User: One lysine on this target draws my eye, because four residues of the starting binder gather around it, two of them acids. What is the target, and what holds the binder there?
The target sequence: MGNEQSLEVSSKEYQALVEQTHFNKEEVAKLYSTFKDISATHIDDGKIDFEEFFKMLGFTNRGFAQKVFDAFDTSPDKVIDFQEFVTGLSHVCNRATLEEKAKFVFNVYDADKSGQISKDELKDVMLQSLGENSSIKLPPQVLDKIINDTFKKMDLDGNGEISLDEFIASAKQNPSILNCVSVDVNKIFQ
The starting binder: SEELKRYYREFVEEWRKYEREFYRKYPDGKLVLGKDEYRFARFISEEVAKAFRELIEEEEAQQ

Modelled complex:
């Protein structure tokens, strides 16, 4: 049985995505076609910028969308490559496990990628989620109460930051904290 | 306090303005991620309203 090196590398790349994600080979191929079609400038760079991402996924709230984009974009180049696109969608789709979605949502909160959610990061996501078109002014005591109550529920060791394990445990108790991102696979492949 | 109650009323008013604008722009409320954005924003707004009510109750109980 011949094992051609060029075929192994090409099949190996597609196979890695199939093994690492909830998508089969046909679906990955469709995602690649979708990835190309959405980018009006699909070329050798093969990357999605924020504006293309915002439109493609149907966001209405740019501040919140930026948080989600940053969670997809695991490199600091402000664009999403195909691997980041597929793996990100796999984490937020309706086939994802609670733990997979919790890991992704944790990264939406953890803006500086420190591995911990700070009170400031929780505050930022919460305020961004209320939308651009809102002139909502929260008194500091209301905001402090929400943040402190949330941390009391989630910060099990009381160190003032939320670890990934603490976040996953909290999501198991209250999955509603994961509702910020969900993608219906059927809408992607239409 | 009356100030806290005023802020609560203003928050409710501003949230309803946001909700009306959302439904005006998306009358069936159906988007792939936009609908989930709204659901999360609504979840947050409910937590804010709860925090307002609890703080108001705590202040009144201390009298």
């Amino acid at each position: 049985m011949g094992n051609e090196q060029s075929l192994e590398v090409s099949s190996k790349e597609y196979q890695a995505l199939v093994e690492q994600t909830h998508f089969n080979k046909e679906e990955v191929a469709k995602l690649y076609s979708t990835f190309k079609d959405i980018s009006a400038t699909h070329i050798d760079d093969g990357k999605i910028d924020f504006e293309e991402f915002f439109k493609m996924l149907g966001f209405t709230n740019r501040g919140f969308a930026q948080k989600v984009f940053d969670a997809f974009d695991t490199s600091p180049d402000k664009v999403i490559d195909f691997q980041e696109f597929v793996t990100g969608l796999s984490h937020v789709c309706n086939r994802a496990t609670l733990e997979e979605k919790a890991k992704f949502v944790f990264n939406v909160y953890d803006a500086d990628k420190s591995g911990q959610i700070s009170k400031d990061e929780l505050k930022d996501v919460m305020l961004q989620s209320l939308g651009e078109n809102s002139s909502i002014k929260l008194p500091p005591q209301v905001l402090d109460k929400i943040i402190n109550d949330t941390f009391k529920k989630m910060d099990l060791d009381g160190n003032g930051e939320i670890s990934l394990d603490e976040f996953i445990a909290s999501a198991k108790q209250n999955p509603s904290i994961l509702n910020c991102v969900s993608v219906d696979v059927n809408k992607i492949f239409q | 306090s009356e100030e806290l109650k005023r802020y609560y009323r203003e928050f409710v008013e501003e949230w309803r303005k946001y909700e009306r604008e959302f439904y005006r722009k998306y009358p069936d409320g159906k988007l792939v991620l936009g609908k989930d954005e709204y659901r999360f924003a609504r979840f947050i707004s409910e937590e804010v309203a709860k925090a307002f009510r609890e703080l108001i109750e705590e202040e009144e109980a201390q009298q």

Expert: The target is an EF hand family protein from Trichomonas vaginalis, and the sequence may be only one domain of it. The lysine is the target's Lys145. In the model, the binder's Glu54 and Glu58 form salt bridges with it, while Ala51 and Leu55 pack against it. All four sit on helix 2 of the binder, which supplies most of the interface; a loop joins it to helix 1. Every structure and every binding result here is computed, taken from a structure prediction model's scoring of the interface, and none is measured.

User: When you have a moment, I would like to know how the Glu14 to Gln, Glu47 to Arg variant compares with the starting design in predicted affinity. Glu14, on helix 1, packs on the target's Ser135 and Ile136; Glu47, on helix 2, only grazes Ile146.

Expert: It is predicted to match it closely, so the starting design remains the best design so far. Gln14 lightly meets Ser134 and Ile136, and Arg47 hydrogen-bonds to Thr150. Elsewhere, a backbone hydrogen bond between the binder's Leu33 and the target's Leu57 is lost, which may offset that gain.

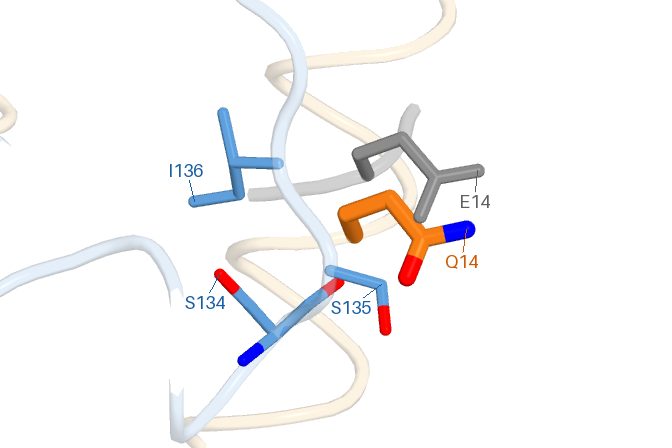
Glu14 to Gln near the target's Ser134, Ser135 and Ile136, with the old side chain gray, the new one orange and target residues blue. In every panel, a dashed line is a polar contact in that particular model; the discussion ignores those that don't recur across predictions.

User: Tell me whether Glu37 to Arg with Glu58 to Gln affects how the binder binds. Both are on helix 2. Glu37 packs on the target's Phe59, Thr60, Asn61 and Phe64 and hydrogen-bonds to Thr60 and Asn61; Glu58 has its salt bridge with Lys145.

Expert: It doesn't appear to; predicted binding is about the same, and the best design so far is unchanged. The model places neither new side chain with confidence, so their contacts can't be read. Nothing visible explains why giving up two well-connected acids costs so little.

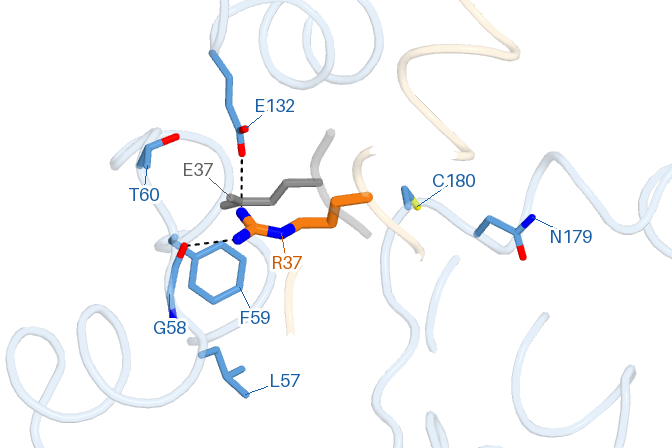
Glu37 to Arg near the target's Leu57, Gly58, Phe59, Thr60, Glu132, Asn179 and Cys180.

User: Up, down or flat: how does the Glu14 to Gly, Phe40 to Trp variant affect binding? Glu14 still packs on Ser135 and Ile136, and Phe40, on helix 2, packs on the target's Phe64, Ser129, Asn179 and Cys180.

Expert: Up, by the prediction, and this becomes the best design so far. Trp40 packs on Phe64, Val105, Val108, Tyr109, Val125, Cys180 and Val181, and hydrogen-bonds to Ser129. Gly14 only skims Asn133 and Ile136. The larger aromatic ring probably suits this oily pocket, though the two swaps came together and neither can claim the gain.

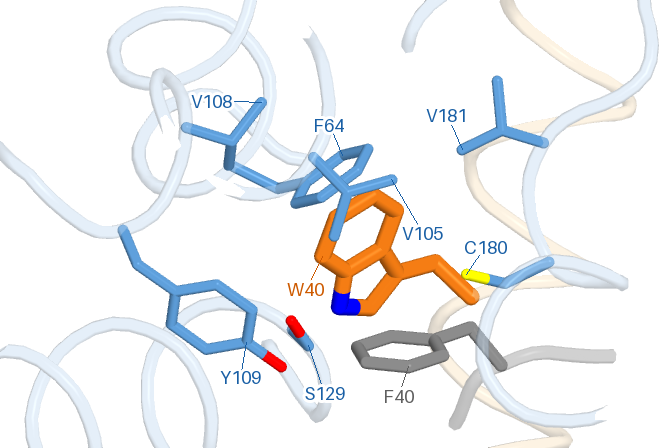
Phe40 to Trp among the target's Phe64, Val105, Val108, Tyr109, Ser129, Cys180 and Val181.

User: Would Leu31 to Pro, Val32 to Ser, Leu33 to Phe and Val48 to Ala together be a step backward? Leu31, in the loop, packs on the target's Leu57. On helix 2, Val32 packs on Val183 and Lys187, Leu33 on Leu57, Phe59 and Phe72, and Val48 on Leu138 and Ile146.

Expert: No, a step forward in predicted binding, and the variant is carried forward. The pose shifts. Phe33 packs on Leu57, Phe85, Leu89 and Ile188, Ala48 keeps Leu138, and Pro31 and Ser32 merely brush Lys187. The binder's Asp28 gains a salt bridge with that lysine. Phe33's added aromatic surface may help, but four swaps arrived at once.

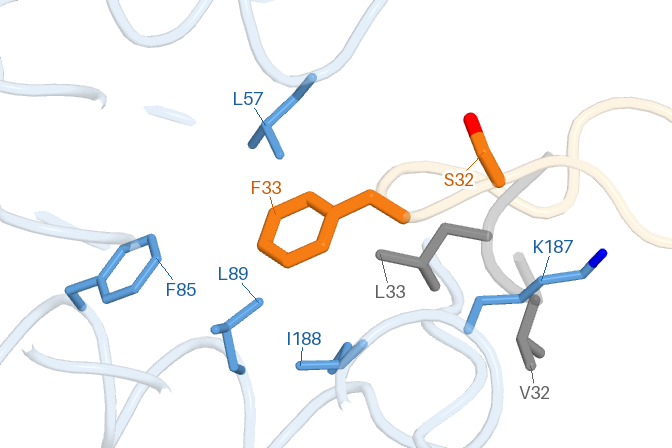
Leu33 to Phe and Val32 to Ser near the target's Leu57, Phe85, Leu89, Lys187 and Ile188, with the old binder laid onto the new pose.

User: Would Glu21 to His with Ser32 to Tyr disrupt binding? Glu21, on helix 1, has no steady contact with the target, and Ser32 just brushes Lys187.

Expert: Yes, binding is predicted to be disrupted, so the best design so far stays as it was. Neither His21 nor Tyr32 finds a steady contact, and the salt bridge from Asp28 to Lys187 disappears. Losing that pairing of opposite charges may be part of the cost.

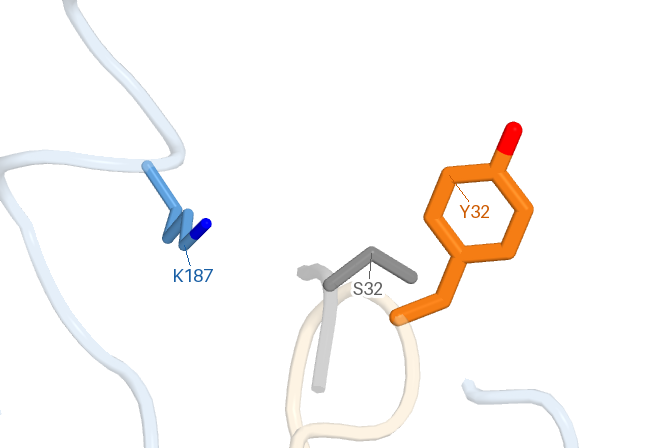
Ser32 to Tyr near the target's Lys187.

User: How does the Ile44 to Val variant compare with the best design so far in affinity? Ile44, on helix 2, packs on the target's Met126 and Leu130.

Expert: It is predicted to fall short, and the swap is not kept. Val44 still packs on Leu130 but loses Met126. The smaller side chain probably fills the space less well here.

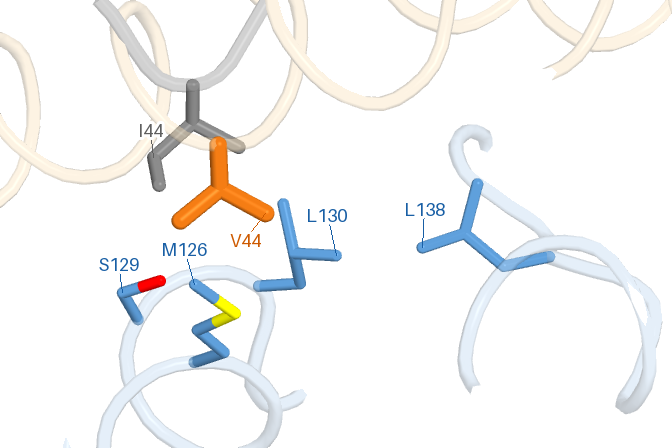
Ile44 to Val near the target's Met126, Ser129, Leu130 and Leu138.

User: Tell me whether Phe33 to Leu plus Ala48 to Met affects binding. Phe33 packs on Leu57, Phe85, Leu89 and Ile188, and Ala48 on Leu138.

Expert: It seems to: predicted binding weakens by a large margin, and the best design so far stands. The model can't place either new side chain confidently. Losing an aromatic ring at 33 or adding bulk at 48 could each be to blame; this pair can't separate them.

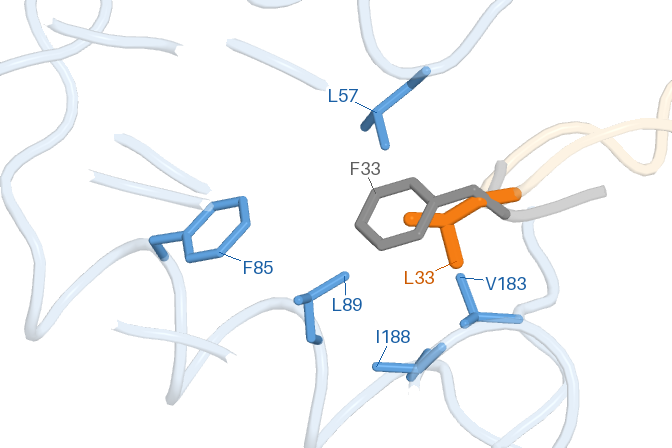
Phe33 to Leu near the target's Leu57, Phe85, Leu89, Val183 and Ile188.

User: Up, down or flat for Glu47 to Val? Glu47 now packs on the target's Ile146.

Expert: Down, as modelled, so Glu47 stays. Val47 still packs on Ile146, and its own contacts don't explain the drop. Farther away, Phe33 lets go of Leu89 and Ile188 for Phe59 and Val183, and Asp28 loses Lys187.

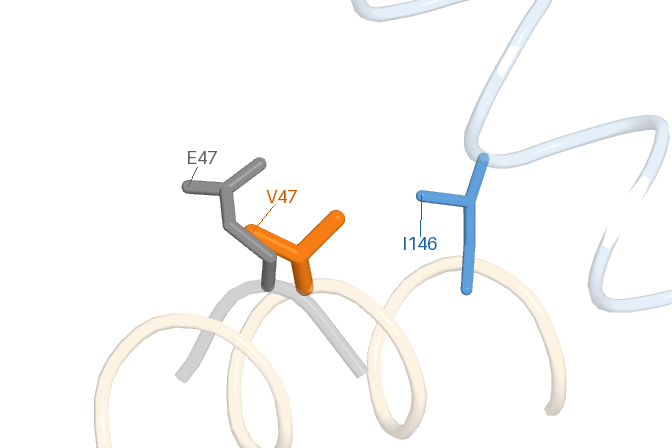
Glu47 to Val beside the target's Ile146.

User: Would Tyr7 to Gly, Phe11 to Leu, Phe33 to His and Phe43 to Asn be a step backward? On helix 1, Tyr7 packs on Pro139 and Phe11 on Ile136 and Leu138. On helix 2, Phe33 keeps its four contacts and Phe43 packs on Ser176 and Ile177.

Expert: No, more like standing still in the prediction; the best design so far doesn't change. The pose shifts: Gly7 has no steady contact, Leu11 grazes Ile136, His33 packs on Asp184, and Asn43 keeps only Ser176. With so much packing gone, the contacts don't explain a flat result.

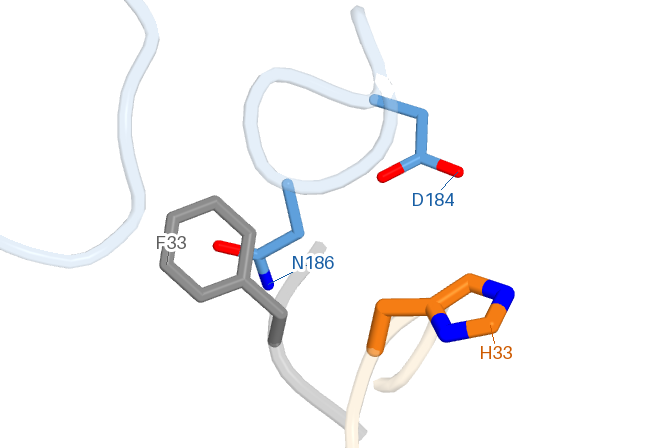
Phe33 to His near the target's Asp184 and Asn186, with the old binder laid onto the new pose.

User: Would Phe11 to Tyr with Ala41 to Glu disrupt binding? Phe11 packs on Ile136 and Leu138; Ala41, on helix 2, grazes Asn133 and Ile136.

Expert: Yes, severely by the prediction, and neither swap is kept. Yet Tyr11 holds both of its contacts, and Glu41 packs on Asn133 and hydrogen-bonds to it. The contacts leave the fall unexplained.

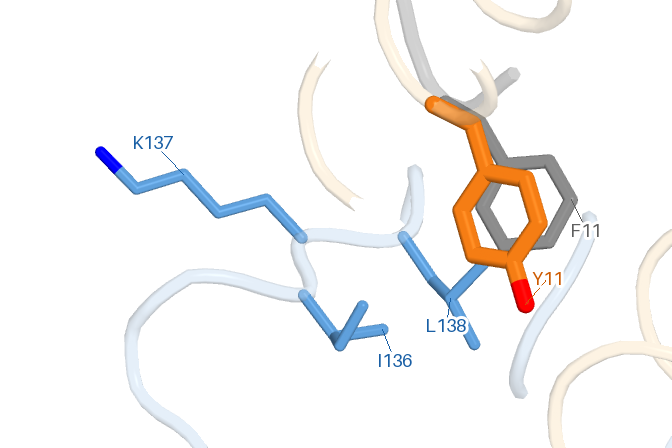
Phe11 to Tyr near the target's Ile136, Lys137 and Leu138.

User: How does the Asp36 to Met variant compare in affinity? Asp36, on helix 2, is held by a backbone-to-backbone hydrogen bond with the target's Ser182.

Expert: It is predicted to outperform the best design so far and takes its place. Met36 packs on Val68, Val181 and Val183, where an oily side chain likely suits the valines better than a charged one. That seems to outweigh the loss of the salt bridge between Asp28 and Lys187. This swap was made alone, so the gain belongs to it.

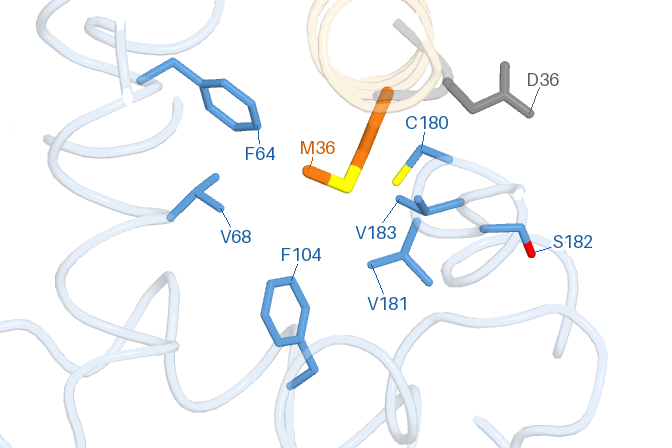
Asp36 to Met among the target's Phe64, Val68, Phe104, Cys180, Val181, Ser182 and Val183.

User: Tell me whether Tyr7 to Glu with Ile44 to Val affects binding. Tyr7 packs on Pro139, and Ile44 on Met126 and Leu130.

Expert: It seems to: predicted binding improves, and both swaps are carried forward. Glu7 still packs on Pro139. Val44 keeps both Met126 and Leu130, whereas it lost Met126 when tried alone before Met36 was in place. Phe33 also reaches Val92. Which swap helps can't be told.

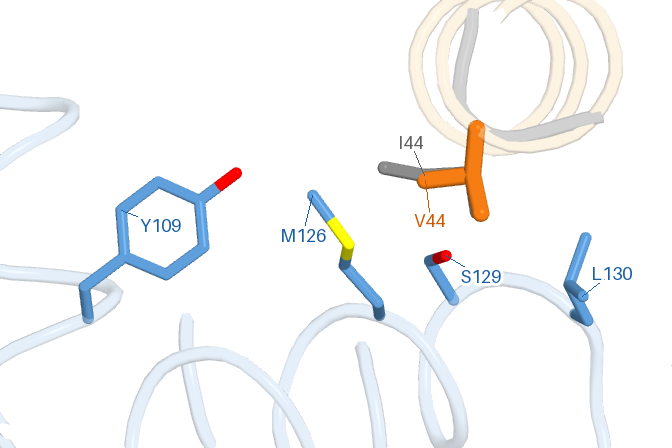
Ile44 to Val near the target's Tyr109, Met126, Ser129 and Leu130.

User: Up, down or flat for Trp15 to Phe with Lys30 to Gly? Trp15, on helix 1, packs on Ile136; the side chain of Lys30, in the loop, hydrogen-bonds to the backbone of Gly58.

Expert: Flat, by the prediction, so the best design so far is unchanged. Phe15 only grazes Ile136, Gly30 has no steady contact, and Lys17 stops packing on Ser135. The contacts don't show what makes up for these losses.

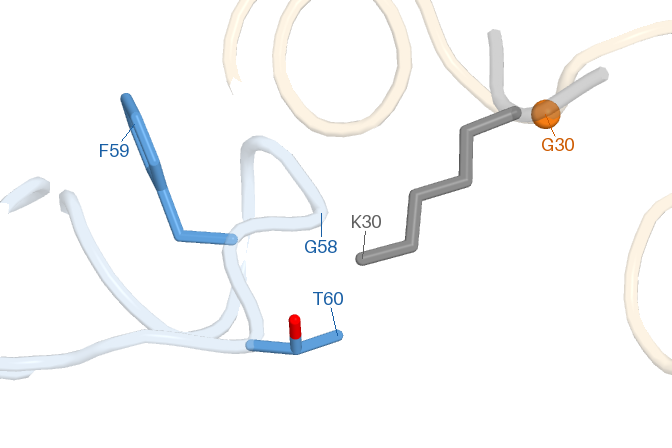
Lys30 to Gly near the target's Gly58, Phe59 and Thr60.

User: Would Ser1 to Val and Lys35 to Val be a step backward? Ser1, at the start of the chain, and Lys35, on helix 2, have no steady contact with the target.

Expert: No, more like standing still in predicted binding, and the swaps are not adopted. Neither valine gains a steady contact, which fits the flat result.

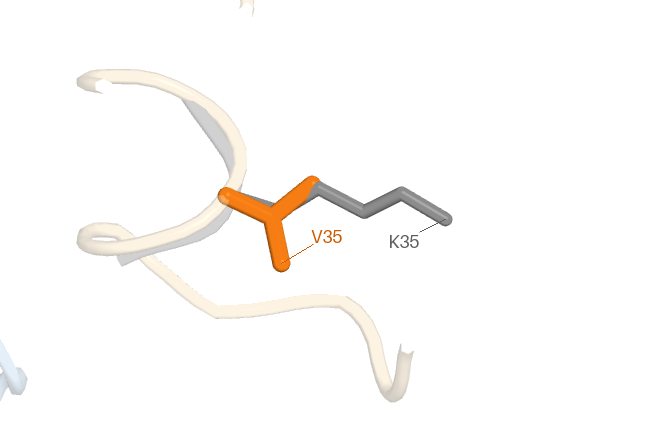
Lys35 to Val, with no target residue close enough to be drawn.

User: Would Tyr18 to Phe, Trp40 to Phe, Val44 to Phe and Ala51 to Val disrupt binding? Tyr18, on helix 1, packs on Ile136; Trp40 fills its pocket from Phe64 to Val181; Val44 packs on Met126 and Leu130, and Ala51 on Lys145.

Expert: Yes, binding is predicted to be badly disrupted, and the best design so far stays. Phe40 loses Val105 and Tyr109. Phe44 packs on Tyr109, Leu122, Val125 and Met126 but gives up Leu130. Phe18 keeps Ile136, Val51 adds Val142 and Ile146, and Glu58 loses Lys145. The smaller ring at 40 may fill its pocket less well, but four swaps share the result.

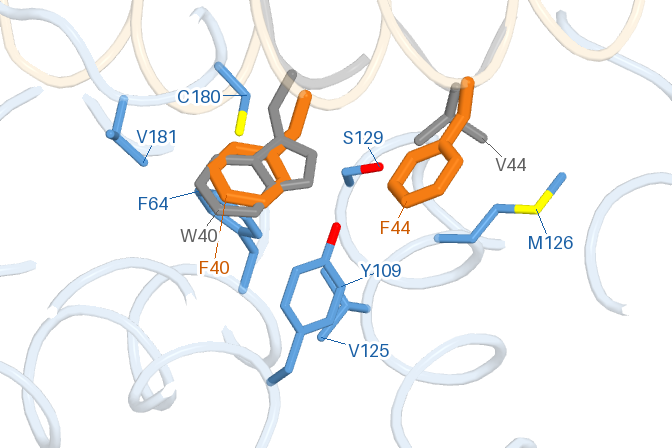
Trp40 to Phe and Val44 to Phe near the target's Phe64, Tyr109, Val125, Met126, Ser129, Cys180 and Val181.

User: Which design ends up as the best, and what does this target want from a binder?

Expert: The best is the variant that took on Glu7 and Val44, predicted to bind far better than the starting design.
The final binder: SEELKREYREFVEGWRKYEREFYRKYPDGKPSFGKMEYRWARFVSEEAAKAFRELIEEEEAQQ

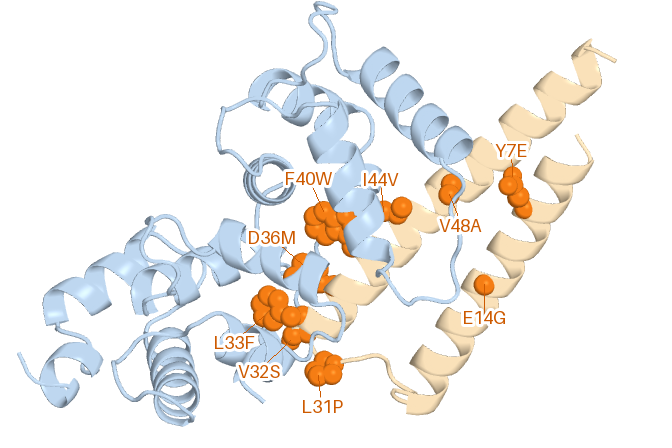
The whole final complex, target pale blue and binder pale orange, with the side chains that differ from the start as orange spheres.

The predictions favor oily side chains along helix 2. The clearest lesson is position 36, where Met alone beat Asp beside the target's valines. Trp40 looks well matched to the pocket around Phe64, Val108 and Val125: it arrived with a gain and left with a large loss, though always in company. Phe33 has similar but weaker support, since His there, among other swaps, came out flat. Position 44 takes a mid-sized aliphatic, and whether Val serves depends on its surroundings.

Around Lys145, acids make sense by charge, yet losing Glu58 together with Glu37 cost nothing visible, so their value is unproven. Glu47 is better kept than changed to Val. The predictions also advise caution with Met at 48, Tyr at 32, and Tyr11 combined with Glu41, although each was tested only alongside another swap. Positions 1 and 35, away from the contacts, seem free to vary.